The target is the molybdopterin synthase sulfur carrier subunit from Alphaproteobacteria.

Target sequence: MNLKYFAWIAEIIDKREESLEIPSGIETIGQLIDYLSSIDEAYKKAFEKRKSIKFAVNRVLVNENELISKADEVAFFPPMTGG

Starting binder sequence: MEKELQEGIIKLENFSSYSFEEQLQTMEEVLNLLDEVEKHISSDDQDVIDNITFHKVELRTKIKKSKNAGKVVDLSSLISVRKFLIFLLEKINQ

Folding the sequences together gives this model.
């Protein structure tokens, strides 16, 4: 699964993108966030305000309940103020 | 590229007066404009590049949903895109 991080999310995680093997049983973006938050404090800190974060699957905005697969690109955008 | 940004800003200002087909065409044109502008932004301006990427995803989503609905959904979000084009125009003129 390809993960992309933008703006201050990328700064906190210290990565702009990664390819990660996701455990079986993780089927939604919400479950993905829970998993990432459990394996590293940087992810936990980045997703602390997850209700304000927007998600995209394959470059289309979606909700936390969106189903994902290991072949998907998942992107995380914080609130994007125009400067 | 300045001319294209100015034209995009004007089209978005008049967006609600267009037919649905013209509205779809306008959104596709702005999406293509953002692709082109991105090529001219310094790699040091990562915040600007990230904002361009977000607005492209937002427009792509709106185009897809509007085509499925047979009408443009969420007209108010185009105000945000128009303001962002104004920001890009100012950025390029610095």
């Amino acid at each position: 699964m390809n993960l992309k991080y933008f703006a201050w999310i990328a700064e906190i995680i210290d990565k702009r993108e990664e390819s990660l093997e996701i455990p079986s049983g993780i089927e939604t973006i919400g479950q993905l966030i829970d998993y990432l938050s459990s394996i590293d404090e940087a992810y936990k800190k980045a997703f602390e305000k997850r209700k304000s974060i927007k998600f995209a699957v394959n470059r289309v905005l979606v909700n936390e309940n969106e189903l994902i697969s290991k072949a998907d690109e998942v992107a995380f955008f914080p609130p994007m103020t125009g400067g | 590229m300045e001319k294209e940004l100015q034209e995009g800003i004007i089209k978005l200002e008049n967006f609600s007066s267009y037919s649905f087909e013209e509205q779809l065409q306008t959104m596709e044109e702005v999406l293509n404009l953002l692709d082109e502008v991105e090529k001219h932004i310094s790699s040091d301006d990562q915040d600007v590049i990230d904002n361009i990427t977000f607005h492209k995803v937002e427009l792509r989503t709106k185009i897809k949903k509007s085509k499925n609905a047979g009408k443009v959904v969420d007209l108010s979000s185009l105000i945000s895109v128009r303001k962002f084009l104004i920001f890009l125009l100012e950025k390029i003129n610095q």

Nothing here is measured: every structure and every effect on binding is a computed prediction.

The first design changes phenylalanine 54 to methionine, glutamate 58 to alanine and lysine 64 to histidine, and predicted binding is greatly diminished. All three sit on the binder's third helix. Phe54 lies against the target's Lys54, Phe77 and Met80, whereas methionine leaves the lysine and reaches Pro78. Ala58 touches target Met80, His64 finds no lasting partner, and the binder's Asn51 and Thr53 lose their hold on target Met80 and Phe77, respectively. The missing ring is a plausible cause, though the substitutions are not tested separately.

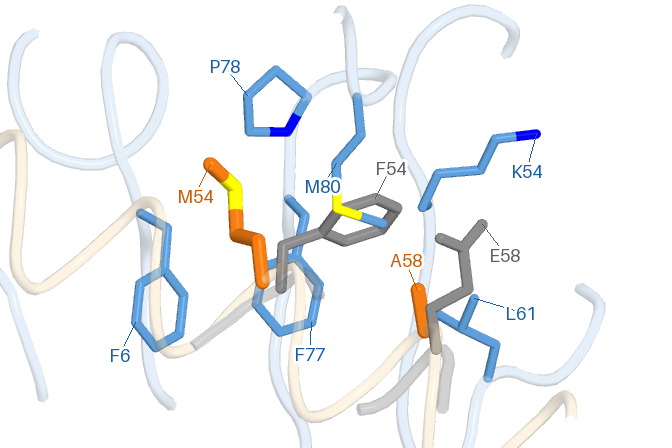
Phenylalanine 54 to methionine and glutamate 58 to alanine near target Lys54, Phe77 and Met80, with old side chains gray, new ones orange and target residues blue. Here and below, any dashes link polar atoms that lie close in one sampled model; a bond that most other predictions lack is treated as absent in the text.

The phenylalanine 84 to asparagine variant is predicted to gain affinity. Phe84, on the binder's fourth helix, has no stable contact with the target. Asparagine rests against Gly82 in the target's C-terminal tail and hydrogen-bonds to its backbone, and the binder's His55 also meets that glycine. Glycine offers little except backbone, which probably explains why a small amide suits it better than a ring. This design becomes the running best, and Asn84 is carried forward.

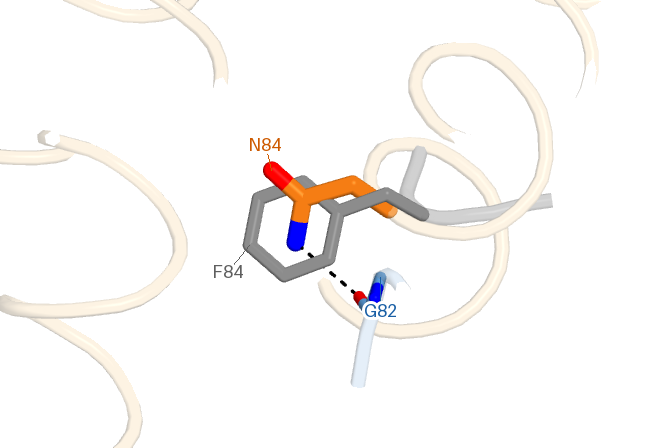
Phenylalanine 84 to asparagine, beside target Gly82.

Modelled binding by the lysine 83 to asparagine variant resembles that of the running best. Either side chain at this fourth-helix position only grazes the target's Thr81 and Gly82, so the positive charge seems to contribute little. Lys83 stays.

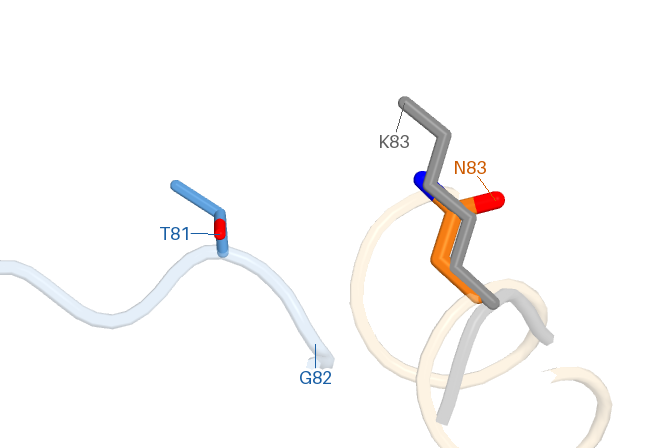
Lysine 83 to asparagine, with target Thr81 and Gly82.

With serine 80 changed to asparagine, predicted binding is preserved. Serine, also on the fourth helix, skims the target's Met80, Thr81 and Gly82. The longer asparagine settles against Thr81, and the binder's His55 gains a hydrogen bond to the backbone of target Gly82. These additions bring no evident benefit, and the substitution is not kept.

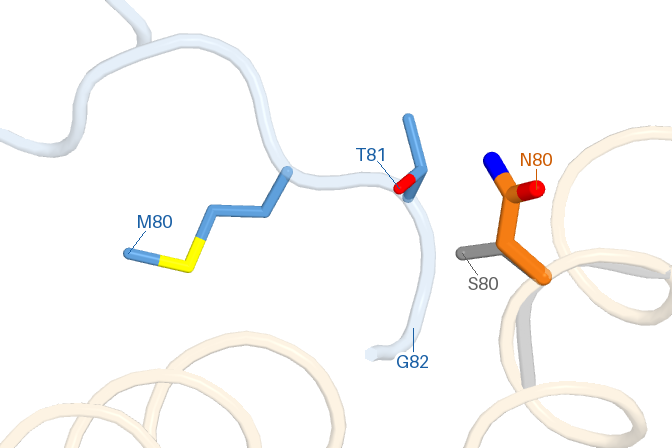
Serine 80 to asparagine, with target Met80, Thr81 and Gly82.

The asparagine 68 to lysine variant keeps its computed affinity. Neither residue at this third-helix position engages the target consistently, so the new charge has no apparent partner. The running best is unchanged.

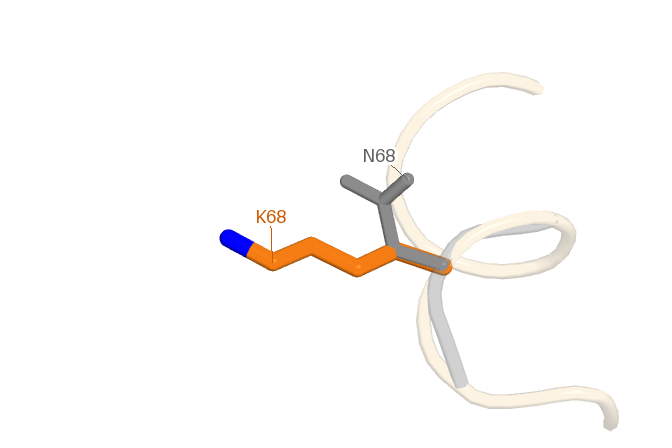
Asparagine 68 to lysine, with no target residue near enough to draw.

Predicted binding by the aspartate 50 to serine variant trails that of the running best. Asp50, on the third helix, leans on the target's Phe6, hydrogen-bonds to the backbone of Ala7 and forms a salt bridge with Arg16. Serine preserves the Phe6 and Ala7 contacts but has no charge to offer the arginine. The binder's Gln46 picks up a hydrogen bond to that arginine, while its Lys64 comes away from target Val60. The lost salt bridge is the likeliest cost, and Asp50 stays.

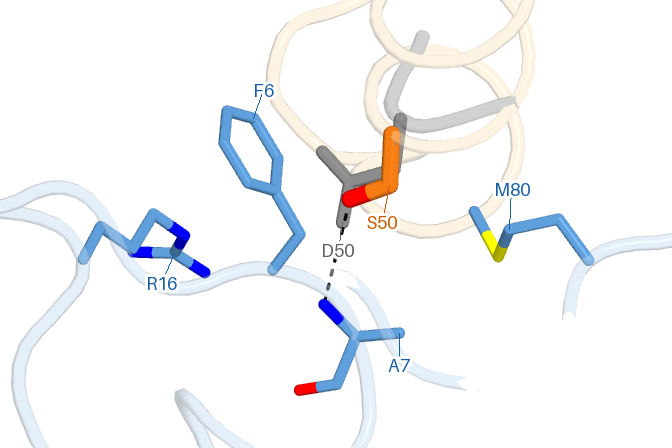
Aspartate 50 to serine, with target Phe6, Ala7 and Arg16.

The next design changes glutamine 46 to serine, serine 80 to lysine and phenylalanine 87 to leucine, and modelled binding is diminished. On the third helix, Gln46 lies along the target's Arg16, which serine hardly reaches. On the fourth, Lys80 only brushes target Gly82, and Leu87 makes glancing contact with the tail where phenylalanine rests on Gly83. The binder's His55 and Asn84 both let go of target Gly82. A looser grip on the tail may explain the decline, but it cannot be assigned to one substitution, and none is kept.

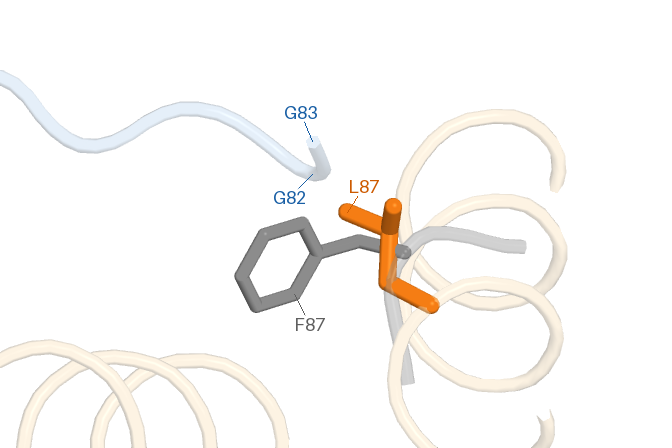
Phenylalanine 87 to leucine, with target Gly82 and Gly83.

A variant with glutamine 46 to leucine, valine 57 to isoleucine and serine 80 to asparagine is expected to keep its affinity. Leucine lies along the target's Arg16 much as glutamine does. Val57, on the third helix, nestles among target Arg59, Val60, Leu61 and Phe77, and isoleucine extends this contact to Ala56. Asn80 again meets target Thr81, with binder His55 hydrogen-bonding to Gly82, while binder Lys64 leaves target Val60. The site around position 57 appears to accept a slightly larger hydrophobic residue, but the set is not carried forward.

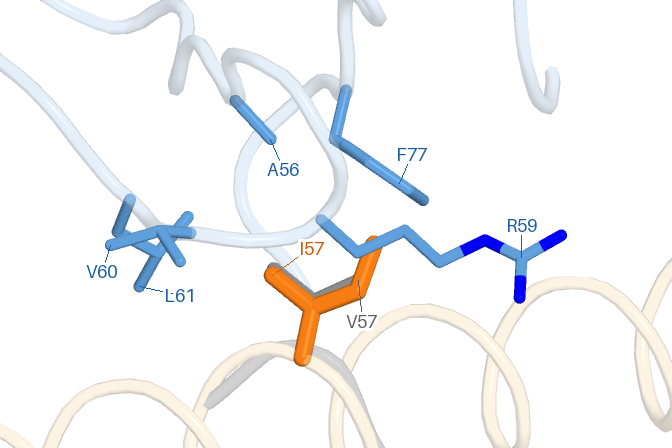
Valine 57 to isoleucine, among target Ala56, Arg59, Val60, Leu61 and Phe77.

Computed binding by the phenylalanine 54 to tyrosine variant is similar to that of the running best. Both rings sit against the target's Lys54, Leu61, Phe77 and Met80. The ring presumably does the work on this largely nonpolar surface, and the hydroxyl adds no new partner. Phe54 stays.

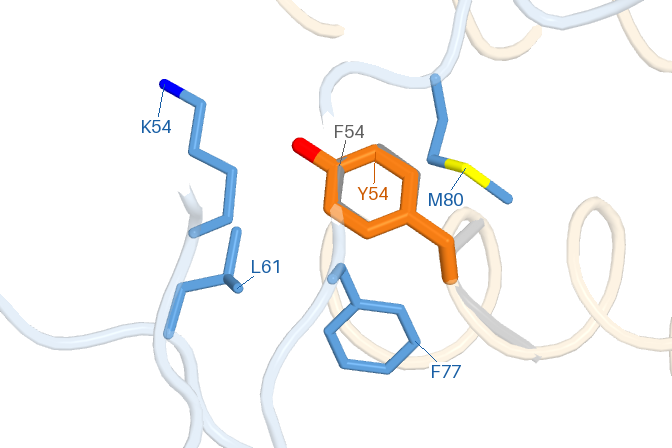
Phenylalanine 54 to tyrosine, with target Lys54, Leu61, Phe77 and Met80.

With glutamine 46 to glutamate, phenylalanine 54 to leucine and histidine 55 to asparagine, all on the third helix, predicted binding is sharply diminished. Leucine holds the target's Phe77 and Met80 but not Lys54 or Leu61, and Asn55 gives up the contact with Gly82. The binder also loses its contacts from Asn51 to target Met80 and from Lys64 to target Val60, along with Asn84's hydrogen bond to the tail. New salt bridges, from binder Glu46 to target Arg16 and binder Glu58 to target Lys54, do not compensate. The result again hints that position 54 needs a ring, without isolating it, and the design is set aside.

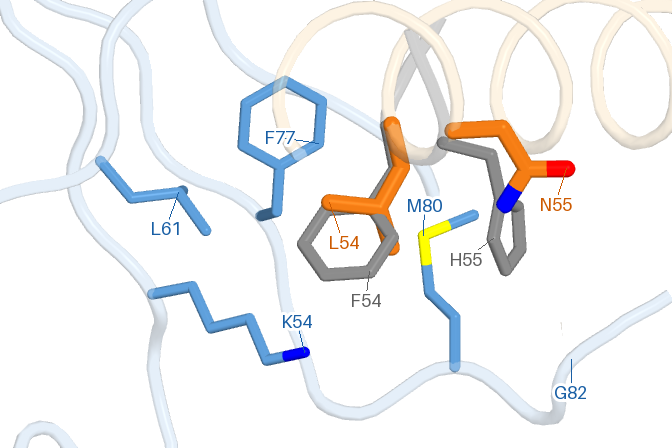
Phenylalanine 54 to leucine and histidine 55 to asparagine, with target Lys54, Leu61, Phe77, Met80 and Gly82.

The threonine 53 to glutamate variant holds its predicted affinity. Threonine, on the third helix, touches the target's Phe6 and Phe77, while glutamate touches only Phe6. The contact with Phe77 therefore seems dispensable from this position, though Thr53 is retained.

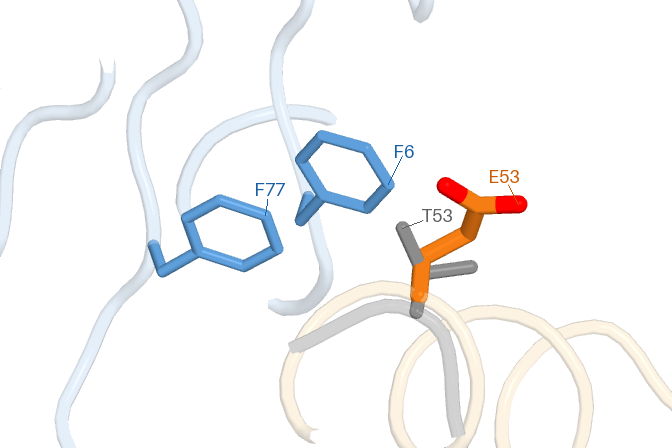
Threonine 53 to glutamate, with target Phe6 and Phe77.

Modelled binding by the aspartate 35 to serine variant matches that of the running best. The position is on the binder's second helix, and neither side chain has a lasting target contact, which fits the lack of an effect. Asp35 stays.

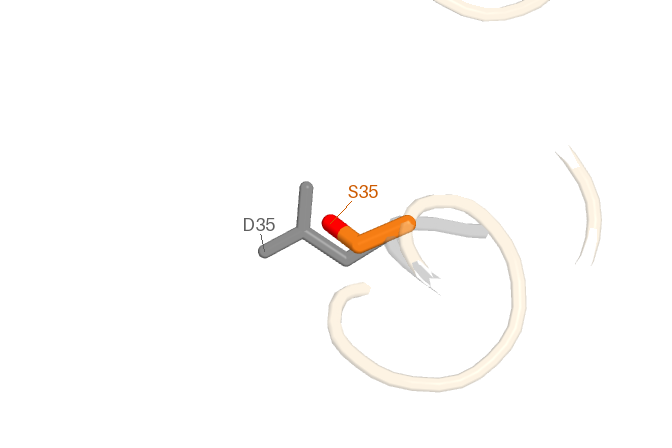
Aspartate 35 to serine, with no target residue within drawing range.

Another design changes aspartate 50 to asparagine, phenylalanine 54 to isoleucine and lysine 64 to arginine, and predicted binding is greatly diminished. The binder can no longer be placed reliably on the target, so its new contacts are unknown. It gives up the charge that pairs with target Arg16 and the ring that lies on Phe77 and Met80, and it alters the residue touching Val60. The first two changes are the likelier causes, but their shares cannot be separated. The running best stands.

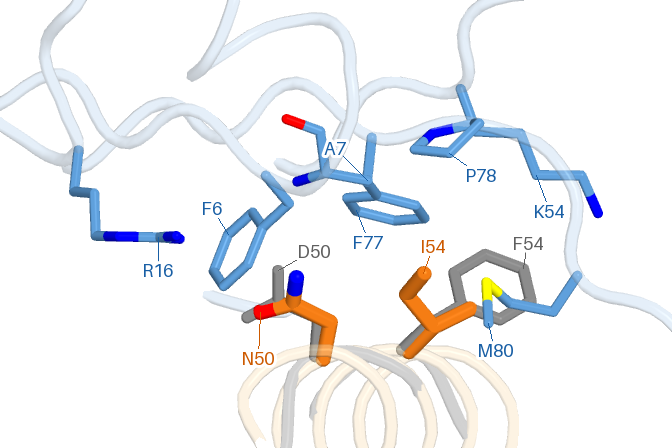
Aspartate 50 to asparagine and phenylalanine 54 to isoleucine, with target Phe6, Arg16, Phe77 and Met80.

The lysine 83 to leucine variant is expected to retain its affinity. Lysine skirts the target's Thr81 and Gly82, and leucine only Gly82. Since asparagine is also tolerated, this position seems fairly indifferent to side-chain chemistry. Lys83 remains.

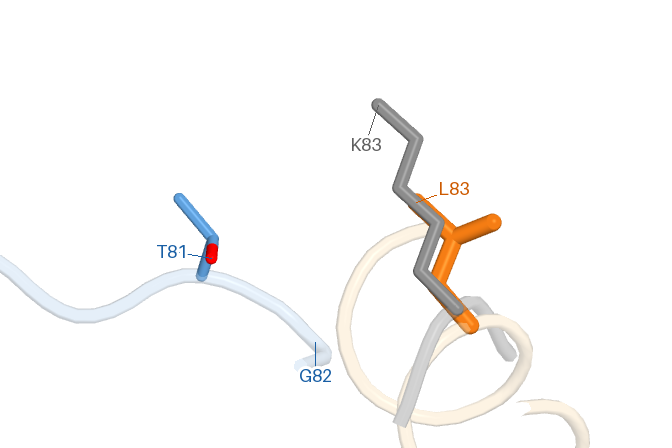
Lysine 83 to leucine, with target Thr81 and Gly82.

Predicted binding by the serine 80 to aspartate variant is on a par with that of the running best. Like asparagine, aspartate turns a light brush with the target's tail into firmer contact with Thr81. That contact again appears to be worth little, and Ser80 stays.

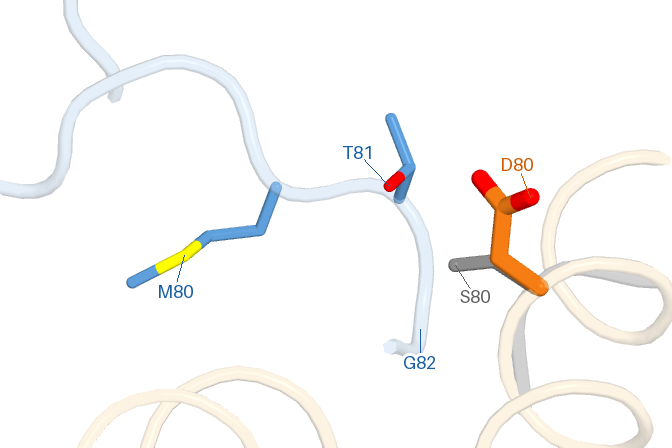
Serine 80 to aspartate, with target Met80, Thr81 and Gly82.

With histidine 55 to glutamine, arginine 60 to alanine and threonine 61 to tyrosine, computed binding is severely diminished. No dependable binding arrangement emerges for this variant. In the running best, all three third-helix residues meet the target: His55 touches Gly82, Arg60 lies over Arg59 and Val60 despite the like charge, and Thr61 rests on Val60 and Leu61 while hydrogen-bonding to the Leu61 backbone. Alanine would remove surface, and tyrosine may be too bulky to make threonine's hydrogen bond, but neither idea is tested alone. Nothing is carried forward.

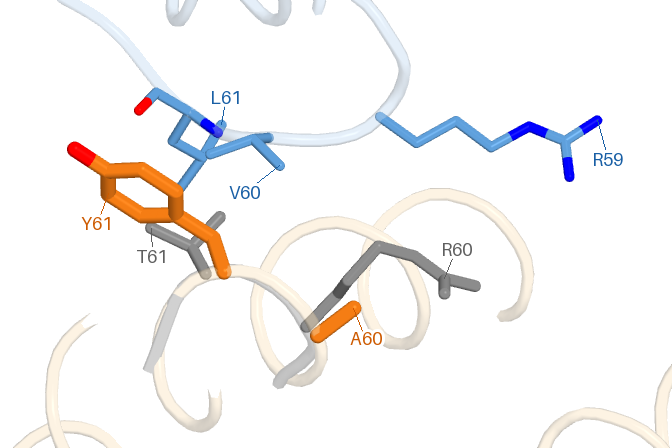
Arginine 60 to alanine and threonine 61 to tyrosine, overlaid on the earlier design's pose, with target Arg59, Val60 and Leu61.

The variant with leucine 31 to glycine, asparagine 51 to lysine and glutamate 58 to leucine is predicted to gain affinity. Asn51, on the third helix, touches the target's Met80 and hydrogen-bonds to the Gly82 backbone. The longer lysine bonds instead to the backbone of Gly83, the last residue of the target chain, where a positive charge may suit the terminal carboxylate. The binder's Lys83 also closes onto target Gly82. Leu58 makes less contact with target Leu61 than glutamate does, and position 31, on the second helix, has no stable target contact either way. Better capture of the tail is a reasonable explanation, although no substitution can be credited alone. All three are carried into the new running best.

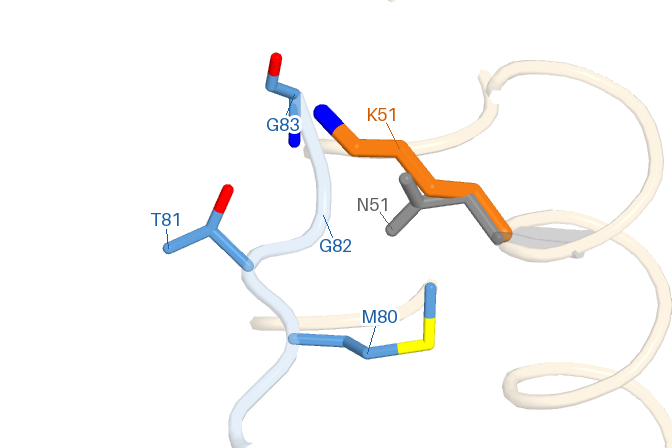
Asparagine 51 to lysine, with target Met80, Thr81, Gly82 and Gly83.

Modelled binding by the aspartate 50 to isoleucine variant falls far behind that of the running best. Isoleucine presses against the target's Phe6, Ala7 and Met80, but forms neither the hydrogen bond to Ala7 nor the salt bridge with Arg16. A new hydrogen bond from binder Ser80 to target Gly82 does not offset this. The larger loss than with serine, though on a different running best, suggests that both polar interactions matter. Asp50 stays.

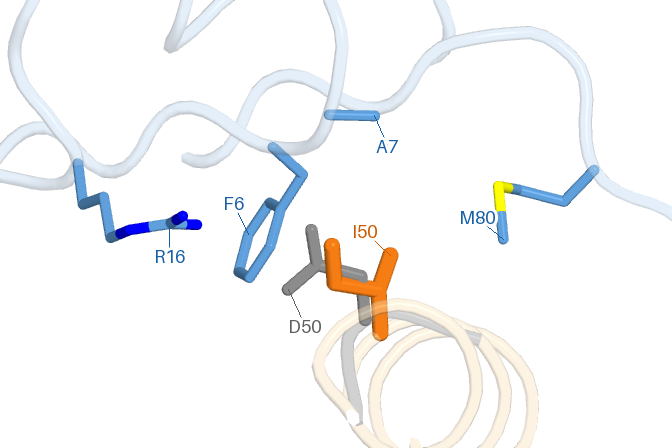
Aspartate 50 to isoleucine, with target Phe6, Ala7, Arg16 and Met80.

With glutamine 46 to aspartate, aspartate 50 to proline and arginine 60 to phenylalanine, predicted binding is greatly diminished. Asp46 does not engage the target's Arg16, so moving the acid one helical turn fails to restore the salt bridge. Pro50 touches target Phe6 and Met80 without aspartate's polar bonds, and may distort the helix. Phe60 still covers target Arg59 and Val60 but lacks arginine's hydrogen bond to the Asn58 backbone. The binder's His55 contact and Asn84 hydrogen bond with target Gly82 disappear, although its Ser80 bonds to that glycine and its Leu58 meets target Leu61. Losing Asp50 probably contributes, and the design is not kept.

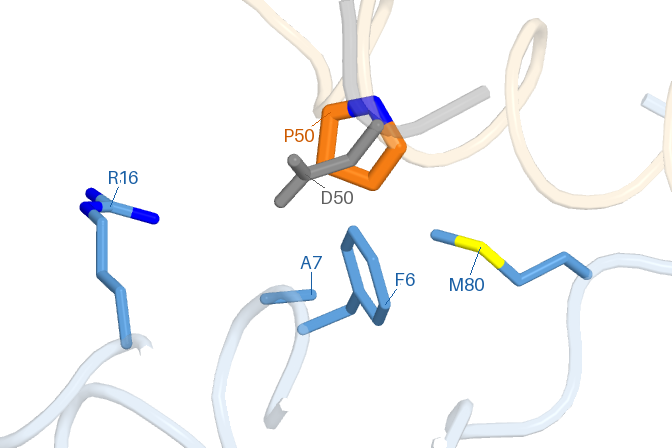
Aspartate 50 to proline, with target Phe6, Ala7, Arg16 and Met80.

The best design overall combines leucine 31 to glycine, asparagine 51 to lysine, glutamate 58 to leucine and phenylalanine 84 to asparagine. It is predicted to bind far better than the starting binder, and its interface is modelled with confidence.

Final binder sequence: MEKELQEGIIKLENFSSYSFEEQLQTMEEVGNLLDEVEKHISSDDQDVIDKITFHKVLLRTKIKKSKNAGKVVDLSSLISVRKNLIFLLEKINQ

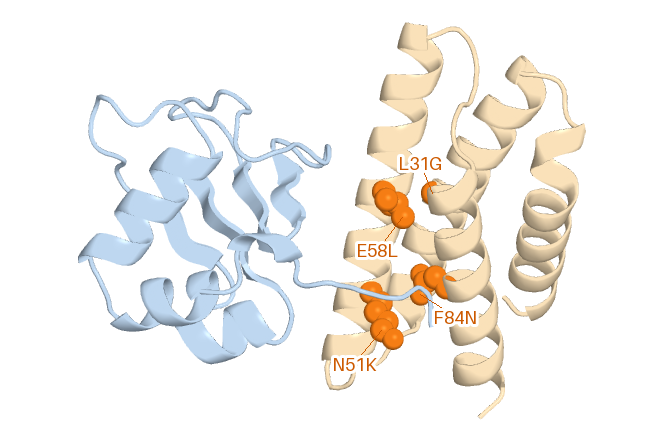
The whole final complex, with the target pale blue, the binder pale orange and side chains that differ from the start as orange spheres.

For this target, the predictions favor an interface built on the binder's third helix. Position 50 is best as aspartate, bonding to the target's Ala7 backbone and Arg16. Position 54 appears to need phenylalanine or tyrosine against target Lys54, Leu61, Phe77 and Met80, and position 57 suits a branched hydrophobic residue. Arg60 and Thr61 are worth keeping for their hydrogen bonds to the backbone of target Asn58 and Leu61, though they are changed only in combinations.

At the target's glycine tail, the predictions favor polar side chains that reach the backbone: most clearly Asn84, and possibly Lys51, with support from the binder's His55 and Phe87. Binder positions 35, 53, 68, 80 and 83 tolerate the single substitutions tried, without benefit. The changes to avoid are removing the acid at position 50, replacing the ring at position 54 with an aliphatic side chain, and loosening the hold on the tail.